Scientist: One isoleucine on our target, a DUF4393 domain-containing protein from Vibrio, meets four residues of the starting nanobody.

The target is: MIPEVLSAVSSEKGLLTQIYTDLAKPGVSQVGAALGSVLGLGNTLLIPITLLNEKGRCVLQKNMESYKEQLKHETQDRIAEVPPEVGVPVLEKLTYVTNDEISELYVNLLAKASTHQSNDLAHPAFTRVIDSLSPDEAKILKALYLKNSVPFVDFIISNQDGTYRTLSMSVTNIPDIVELQNAGNIRAYLSNLESLGILNARRDIWSTDDSVYEQLDASYRPPGVTLDSGQKQNYNKGIFEITDFGKLFIIACCRKLNT

The starting nanobody is: QVQLVESGGGLVQAGGSLRLSCAASGSILRIIAMGWYRQAPGKQRELVAVIMRRGRIRYADSVEGRSTISSDNAKNTVYLQLSSLKPEDTAVYYCNAWVTLSPESLDVDDYWGQGTQVTVSS

Predicted structure:
Amino acid sequence: MIPEVLSAVSSEKGLLTQIYTDLAKPGVSQVGAALGSVLGLGNTLLIPITLLNEKGRCVLQKNMESYKEQLKHETQDRIAEVPPEVGVPVLEKLTYVTNDEISELYVNLLAKASTHQSNDLAHPAFTRVIDSLSPDEAKILKALYLKNSVPFVDFIISNQDGTYRTLSMSVTNIPDIVELQNAGNIRAYLSNLESLGILNARRDIWSTDDSVYEQLDASYRPPGVTLDSGQKQNYNKGIFEITDFGKLFIIACCRKLNT
Amino acid sequence: QVQLVESGGGLVQAGGSLRLSCAASGSILRIIAMGWYRQAPGKQRELVAVIMRRGRIRYADSVEGRSTISSDNAKNTVYLQLSSLKPEDTAVYYCNAWVTLSPESLDVDDYWGQGTQVTVSS
Repeated sequence: MIPEVLSAVSSEKGLLTQIYTDLAKPGVSQVGAALGSVLGLGNTLLIPITLLNEKGRCVLQKNMESYKEQLKHETQDRIAEVPPEVGVPVLEKLTYVTNDEISELYVNLLAKASTHQSNDLAHPAFTRVIDSLSPDEAKILKALYLKNSVPFVDFIISNQDGTYRTLSMSVTNIPDIVELQNAGNIRAYLSNLESLGILNARRDIWSTDDSVYEQLDASYRPPGVTLDSGQKQNYNKGIFEITDFGKLFIIACCRKLNT
Repeated sequence: QVQLVESGGGLVQAGGSLRLSCAASGSILRIIAMGWYRQAPGKQRELVAVIMRRGRIRYADSVEGRSTISSDNAKNTVYLQLSSLKPEDTAVYYCNAWVTLSPESLDVDDYWGQGTQVTVSS
């Protein structure tokens, strides 16, 4: 039962030991403690048996090489032990995540958790945030670095009495700036990022720079709208606020160590 | 640095046509959109037409049906054809471009030409 899993993981020639030996042998002593600590979590915490096949080994080794590359300039006195609540979930994901946009986020988080200067950025919730992202959402988050907000408009038809109906909501220029594979999903992406606590849609405040809203209107106003007498096509202003949690996530996961 | 150079303005009789052009030059990673705005004396600057990198086009209501915007992406140039010109079209016409300088940022820089005068006589 459990002894067979422990035997496969704990052997001198076990998968995790081989990966450590292959990556550490070229004299990378400054990262050897970090590699040993992280891969040792796999031995201690009974990582799923799928790590024993050749595909899982190759995927994990590729991702751990990326991890090693981020730490190559760190001095040994700066290397910290990765907490299991971060290291175990990340290590498990790195056995099978092949998409570069997503694997980079896990590797960045692991690298941040591995140094004394940055391990306060490695919030344990961040692995589950990454679990909930598509590659397109990872690209969007990367582009939000150092932003406080992103302006948006709701397009409306207003009546003379001041009432209105909405034609489209939460329109941004993101799909034209970020190279999204599925740009038509932008509203679902923004909704997901809001549900994850990264973005907060605000319609009670907006940017004081009217030109950003004029540009959104110029570029994205819905065509072919029929207006009754006294109606106007217009828009309401808003912003997506990047939350404190979102800013921390972007620094921890969307940026490489020391960048 | 991005520069926008307009040409094609001038004096035209009502009912006539004009073709404006705008060439973008300089250190450009990507042009997101190019377009034309105009400002008549005593009025606010208003959109005339915009063409997006992906081909989407928008015209202001005041010129729809009598204007055509097009682009030559090889030359980073946008053209505006105005026909059935009216005295109300008299304005300074400005070329505008939205440009990104970095593939990993939402920063979009706004560039404007110096403007070209269009005068429509009755």

What surrounds that isoleucine?

Colleague: It is Ile177, beside the acidic Asp176 and Glu179. The site also includes Ala143, Leu144 and Lys147, and a stretch from Gln215 to Arg221. Numbering is sequential along each chain, not by an antibody scheme, so every residue we discuss above 140 is the target's and the rest are the binder's. All structures and binding effects here are computed, not measured, and may be mistaken.

Scientist: What does R30G/S105A do?

Colleague: It gives a predicted loss. Arg30 in CDR1 hydrogen-bonds to the Ile177 backbone and forms a salt bridge with Glu179; glycine keeps neither. The salt bridges from Arg53 and Arg54 go too. Position 105 in CDR3 only grazes the target either way, so I suspect the missing arginine, though the substitutions aren't separated.

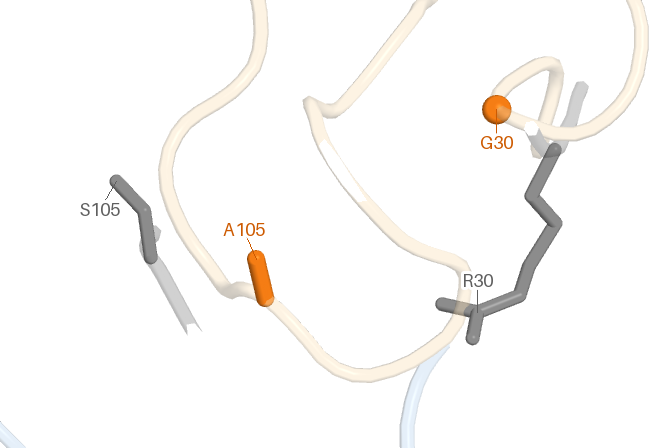
R30G/S105A, with no target residue near enough to draw; close-ups show old side chains in gray, new ones in orange and target residues in blue. Dashes in these pictures mark polar contacts in a single prediction; only those that persist from model to model count as bonds in the text.

Scientist: Back on the starting design, what about R58F/V108I?

Colleague: A large predicted loss, with no reliable bound model. Arg58 in CDR2 hydrogen-bonds to the backbone of Asp217 and Ala218, which a phenyl ring cannot do, while Val108 in CDR3 rests on Ile177. Either substitution could be responsible.

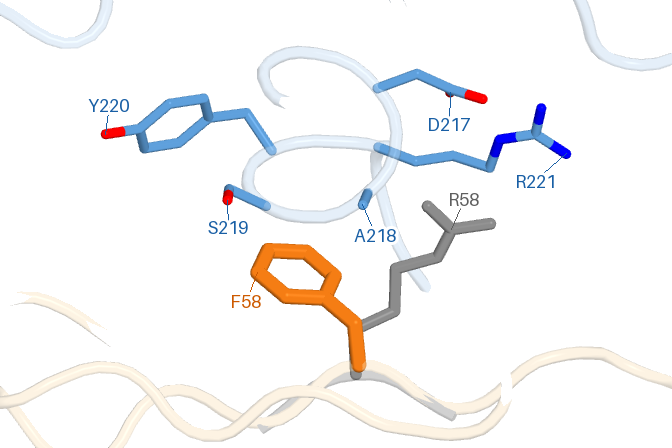
R58F beside target residues Asp217 to Arg221.

Scientist: And R58L/L106M?

Colleague: The predicted loss is again large, and the placement uncertain. Besides removing those hydrogen bonds, this step alters Leu106 in CDR3, which nestles among Ala143, Leu144, Ile174 and Ile177. Methionine is also nonpolar, but its unbranched chain may fit differently.

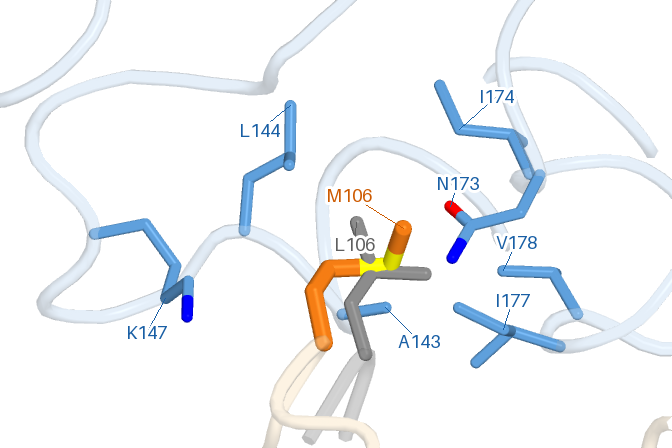
L106M with target residues including Ala143, Leu144, Ile174 and Ile177.

Scientist: How does M52L/R58N fare?

Colleague: It brings a predicted gain and becomes the running best. Leu52 in CDR2 keeps methionine's contacts with Ser219 and Tyr220 and adds Asp176. Asn58 still bonds to the Ala218 backbone, without placing a positive charge near Arg221. Better packing or less repulsion could explain it. Elsewhere, Trp98 reaches Ser211 and Leu106 gains a backbone bond to Ala143, although Leu106 leaves Ile174 and Asp110 loses its bond to Gln215.

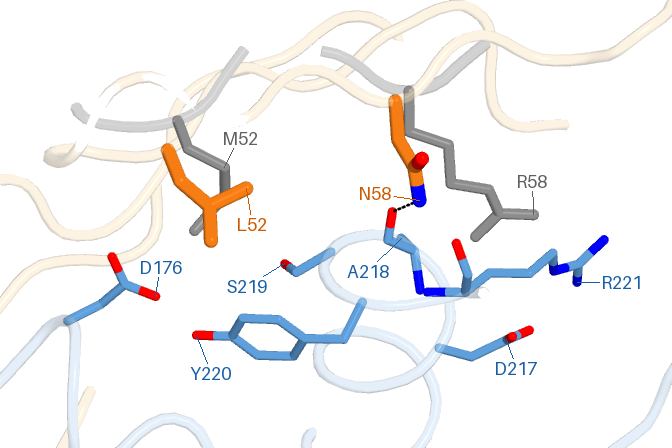
M52L/R58N with target Asp176 and Asp217 to Arg221.

Scientist: Suppose we add R54K/L106R.

Colleague: That produces a large predicted loss, and no dependable complex. In the running best, Arg54 of CDR2 lies against Asp176, and lysine preserves its charge. Arg106 is the more drastic change, bringing a charge to a nonpolar patch next to Lys147, so it is the likelier cause.

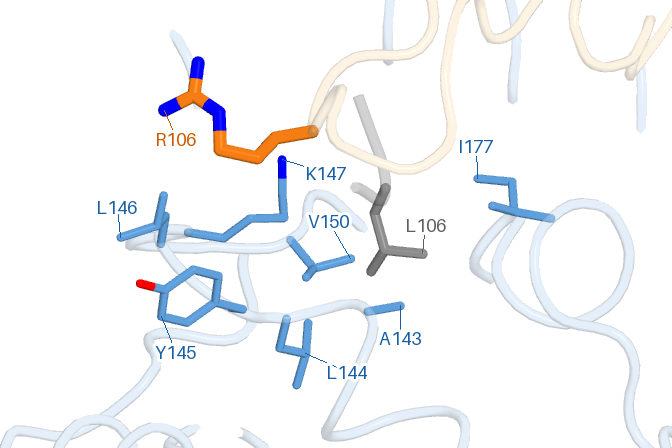
L106R near target Ala143, Leu144, Lys147 and Ile177.

Scientist: What comes of V99I/S105T?

Colleague: Essentially no predicted change, so neither is kept. Both sit in CDR3. Position 99 has no lasting target contact with either side chain, and Thr105 skims Ala143 and Ile177 just as serine does. The added carbons seem to have little to pack against.

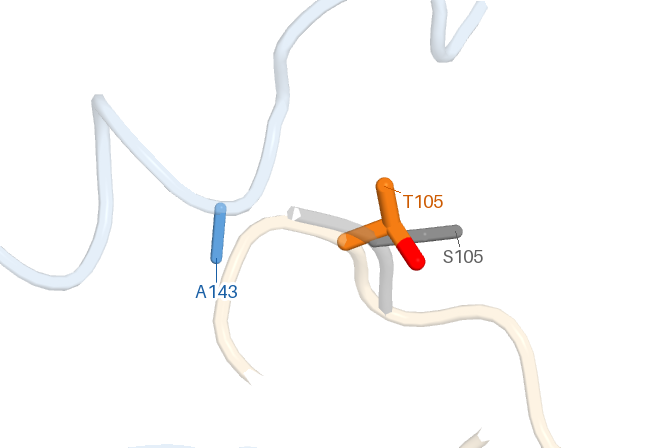
S105T beside target Ala143.

Scientist: What happens with L52V/V108L?

Colleague: There is a predicted gain, and both join the running best. The smaller Val52 still touches Asp176, Ser219 and Tyr220, and the longer Leu108 still covers Ile177. Val50 now meets Ala218, and Leu106 regains Ile174 while losing its backbone bond to Ala143. Since the substituted positions keep their partners, the benefit may come from how the surrounding surface settles.

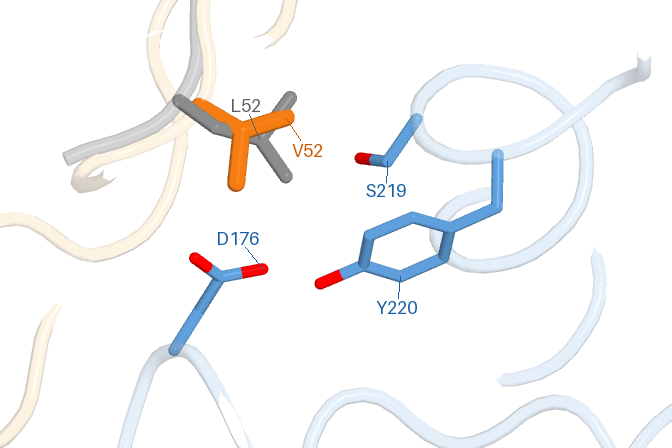
L52V with target Asp176, Ser219 and Tyr220.

Scientist: Where does R56P/L106K leave us?

Colleague: With a large predicted loss and no trustworthy binding mode. Arg56 in CDR2 lies on Tyr220 and hydrogen-bonds to the backbone of Ser219, Tyr220 and Arg221. Proline cannot donate those bonds, and it constrains the loop. Lys106 meanwhile puts a charge where leucine packs, beside Lys147. Either could be enough.

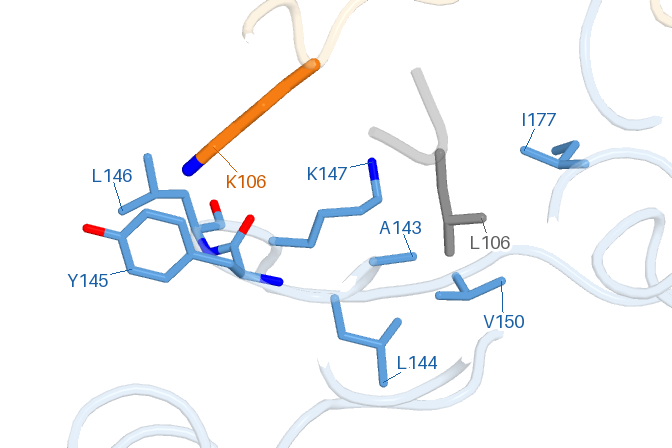
L106K near target Ala143, Leu144, Lys147 and Ile177.

Scientist: And V52A/R56Y?

Colleague: The outcome is a large predicted loss. Ala52 retains only Ser219, giving up Asp176 and Tyr220. Tyr56 still packs on Tyr220 but makes none of arginine's backbone bonds, and framework Leu47 comes off Ala218. New contacts from Arg53 to Asp176 and Leu108 to Asn173 apparently don't compensate. Touching Tyr220 from position 56 is not sufficient on its own.

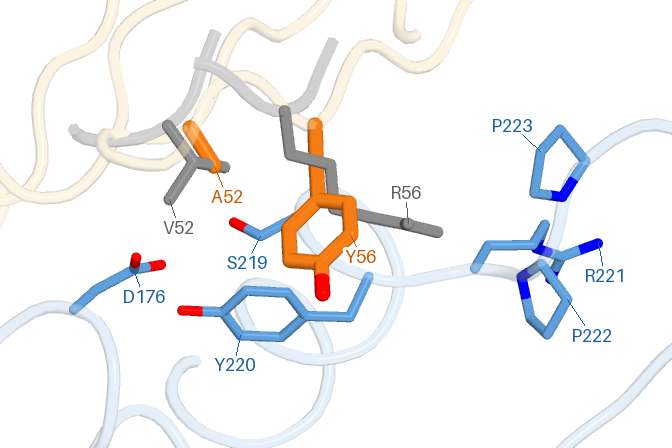
V52A/R56Y with target Asp176 and Ser219 to Pro223.

Scientist: What is the effect of I32L/V52K?

Colleague: A large predicted loss, without a convincing complex. Ile32 in CDR1 packs against Asp176 and Ile177, and leucine shifts its branch point. Lysine at 52 might seem suited to Asp176, but it replaces a compact side chain between that residue and Tyr220. Burying a long, charged group there may be costly, though Leu32 could contribute.

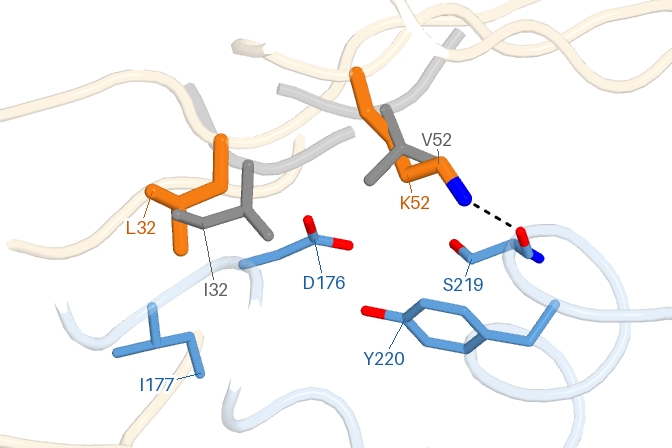
I32L/V52K with target Asp176, Ile177, Ser219 and Tyr220.

Scientist: How about A33E/L106E?

Colleague: Here too the predicted loss is large and the binder's position unresolved. Ala33 in CDR1 only brushes Gln215 and Ser219, and glutamate may not fit there. Glu106 could in principle pair with Lys147, but it sacrifices leucine's nonpolar packing. Charges of both signs at 106 have now accompanied large predicted losses, always alongside another substitution.

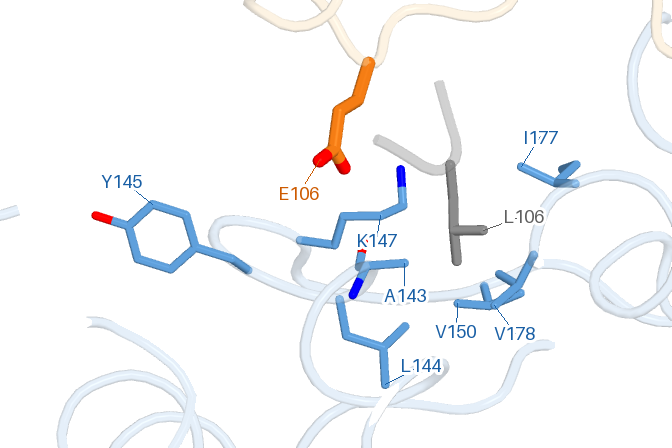
L106E near target Ala143, Leu144, Lys147 and Ile177.

Scientist: What do the predictions say of I32K/R53H?

Colleague: They show a large loss, with no well-defined bound arrangement. Lys32 brings a charge to where isoleucine covers Ile177. Arg53 in CDR2 bonds to the Asp176 backbone and pairs with Glu179, which the shorter, mostly neutral histidine is unlikely to reproduce. The two effects can't be separated.

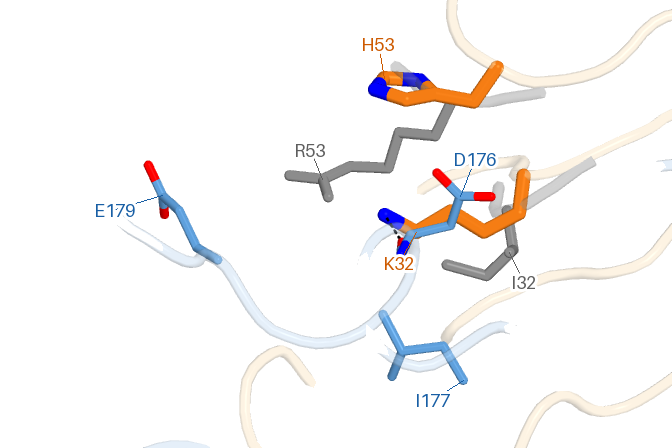
I32K/R53H with target Asp176, Ile177 and Glu179.

Scientist: And N58V/L108Y?

Colleague: The prediction is about level, so the running best stands. Val58 trades asparagine's backbone bonds to Ala218 and Arg221 for packing along that stretch. Tyr108 stays on Ile177 and adds a hydrogen bond to Asn173. Arg54 and Leu106 pick up contacts, while Val50 loses Ala218, Val52 loses Tyr220 and Leu106 loses Lys147. Gains and losses may cancel. Position 58 can evidently do without hydrogen bonds here, so the earlier results with phenylalanine and leucine may reflect their size or the accompanying substitutions.

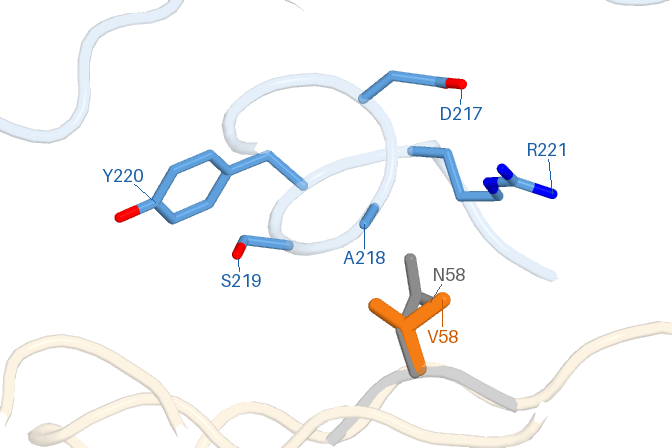
N58V beside target Asp217 to Arg221.

Scientist: What does A33T/V50I give?

Colleague: A predicted gain, making this the running best. Thr33 remains in light contact with Gln215 and Ser219, and Ile50 in CDR2 sits on Ala218 as valine does. Slightly larger side chains may fill space better, but the unchanged contacts don't explain the result.

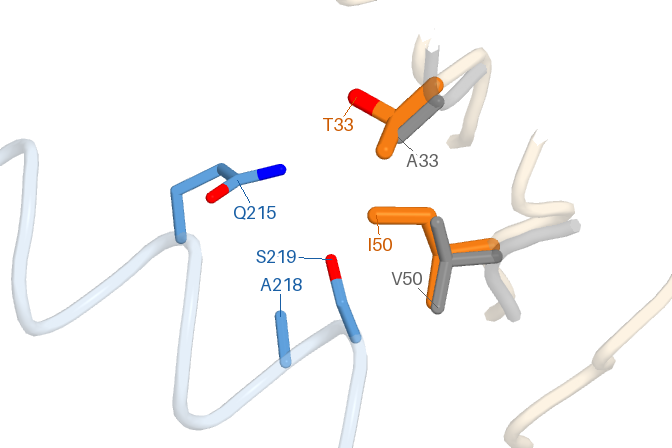
A33T/V50I with target Gln215, Ala218 and Ser219.

Scientist: And R53S/R54S?

Colleague: No real predicted change, and the arginines stay. Ser53 loses the Glu179 salt bridge and scarcely reaches Asp176. Ser54 keeps a hydrogen bond to Asp176, but gives up the salt bridge and the contacts with Pro175. Arg30 gains contacts with Asp176 and Ile177, perhaps compensating, while Val52 leaves Tyr220. These salt bridges look dispensable, which points toward Lys32 in the I32K/R53H result, although histidine and serine may behave differently.

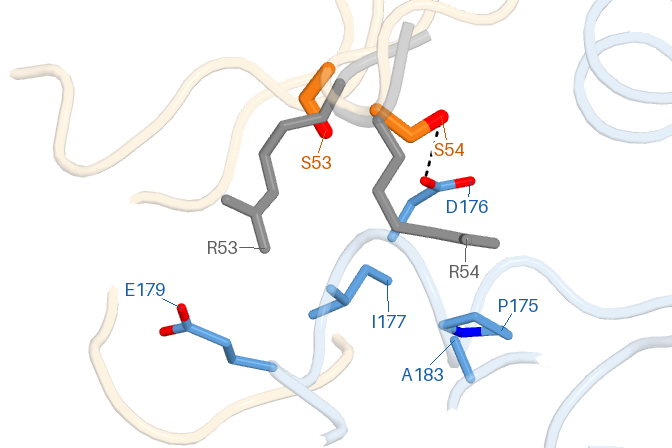
R53S/R54S with target Pro175, Asp176, Ile177, Glu179 and Ala183.

Scientist: Which design comes out best overall?

Colleague: The one carrying A33T/V50I/M52V/R58N/V108L. It shows a large predicted gain over the start, and its interface is modelled with confidence.

Its sequence is: QVQLVESGGGLVQAGGSLRLSCAASGSILRIITMGWYRQAPGKQRELVAIIVRRGRINYADSVEGRSTISSDNAKNTVYLQLSSLKPEDTAVYYCNAWVTLSPESLDLDDYWGQGTQVTVSS

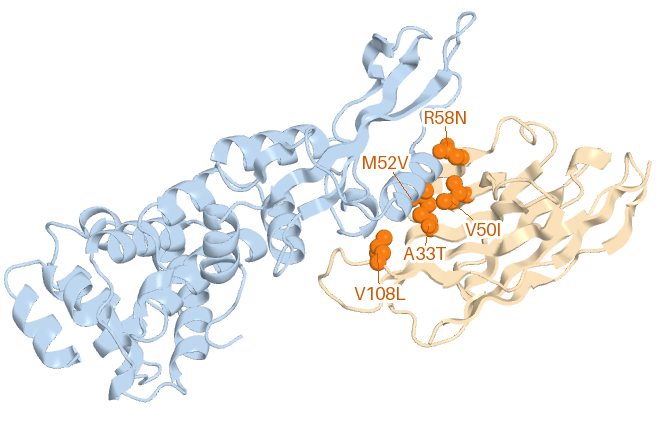
The final complex, with the target in pale blue, the binder in pale orange and side chains that differ from the start as orange spheres.

Scientist: So what does this target want from a binder?

Colleague: The predictions favor nonpolar cover around Ile177, from Ile32, Leu106 and Leu108, with Leu106 also reaching Ala143, Lys147 and Ile174. Along Ala218 to Arg221, they favor Leu47 and Ile50 against Ala218, a compact Val52 between Asp176 and Tyr220, and backbone hydrogen bonds from Arg56 and a small, neutral Asn58. Arg30 appears worth keeping for its bond to the Ile177 backbone. Trp98 against Ser211, Val212 and Gln215, and Asp107 paired with Lys147, complete the interface but are never varied.

There is more latitude at 99 and 105, and in the arginines at 53 and 54. The predictions argue against charges at 32, 33, 52 and 106, large nonpolar side chains at 58, and replacing Arg56 or Leu106. Every step changes two residues, so these preferences are inferences from pairs.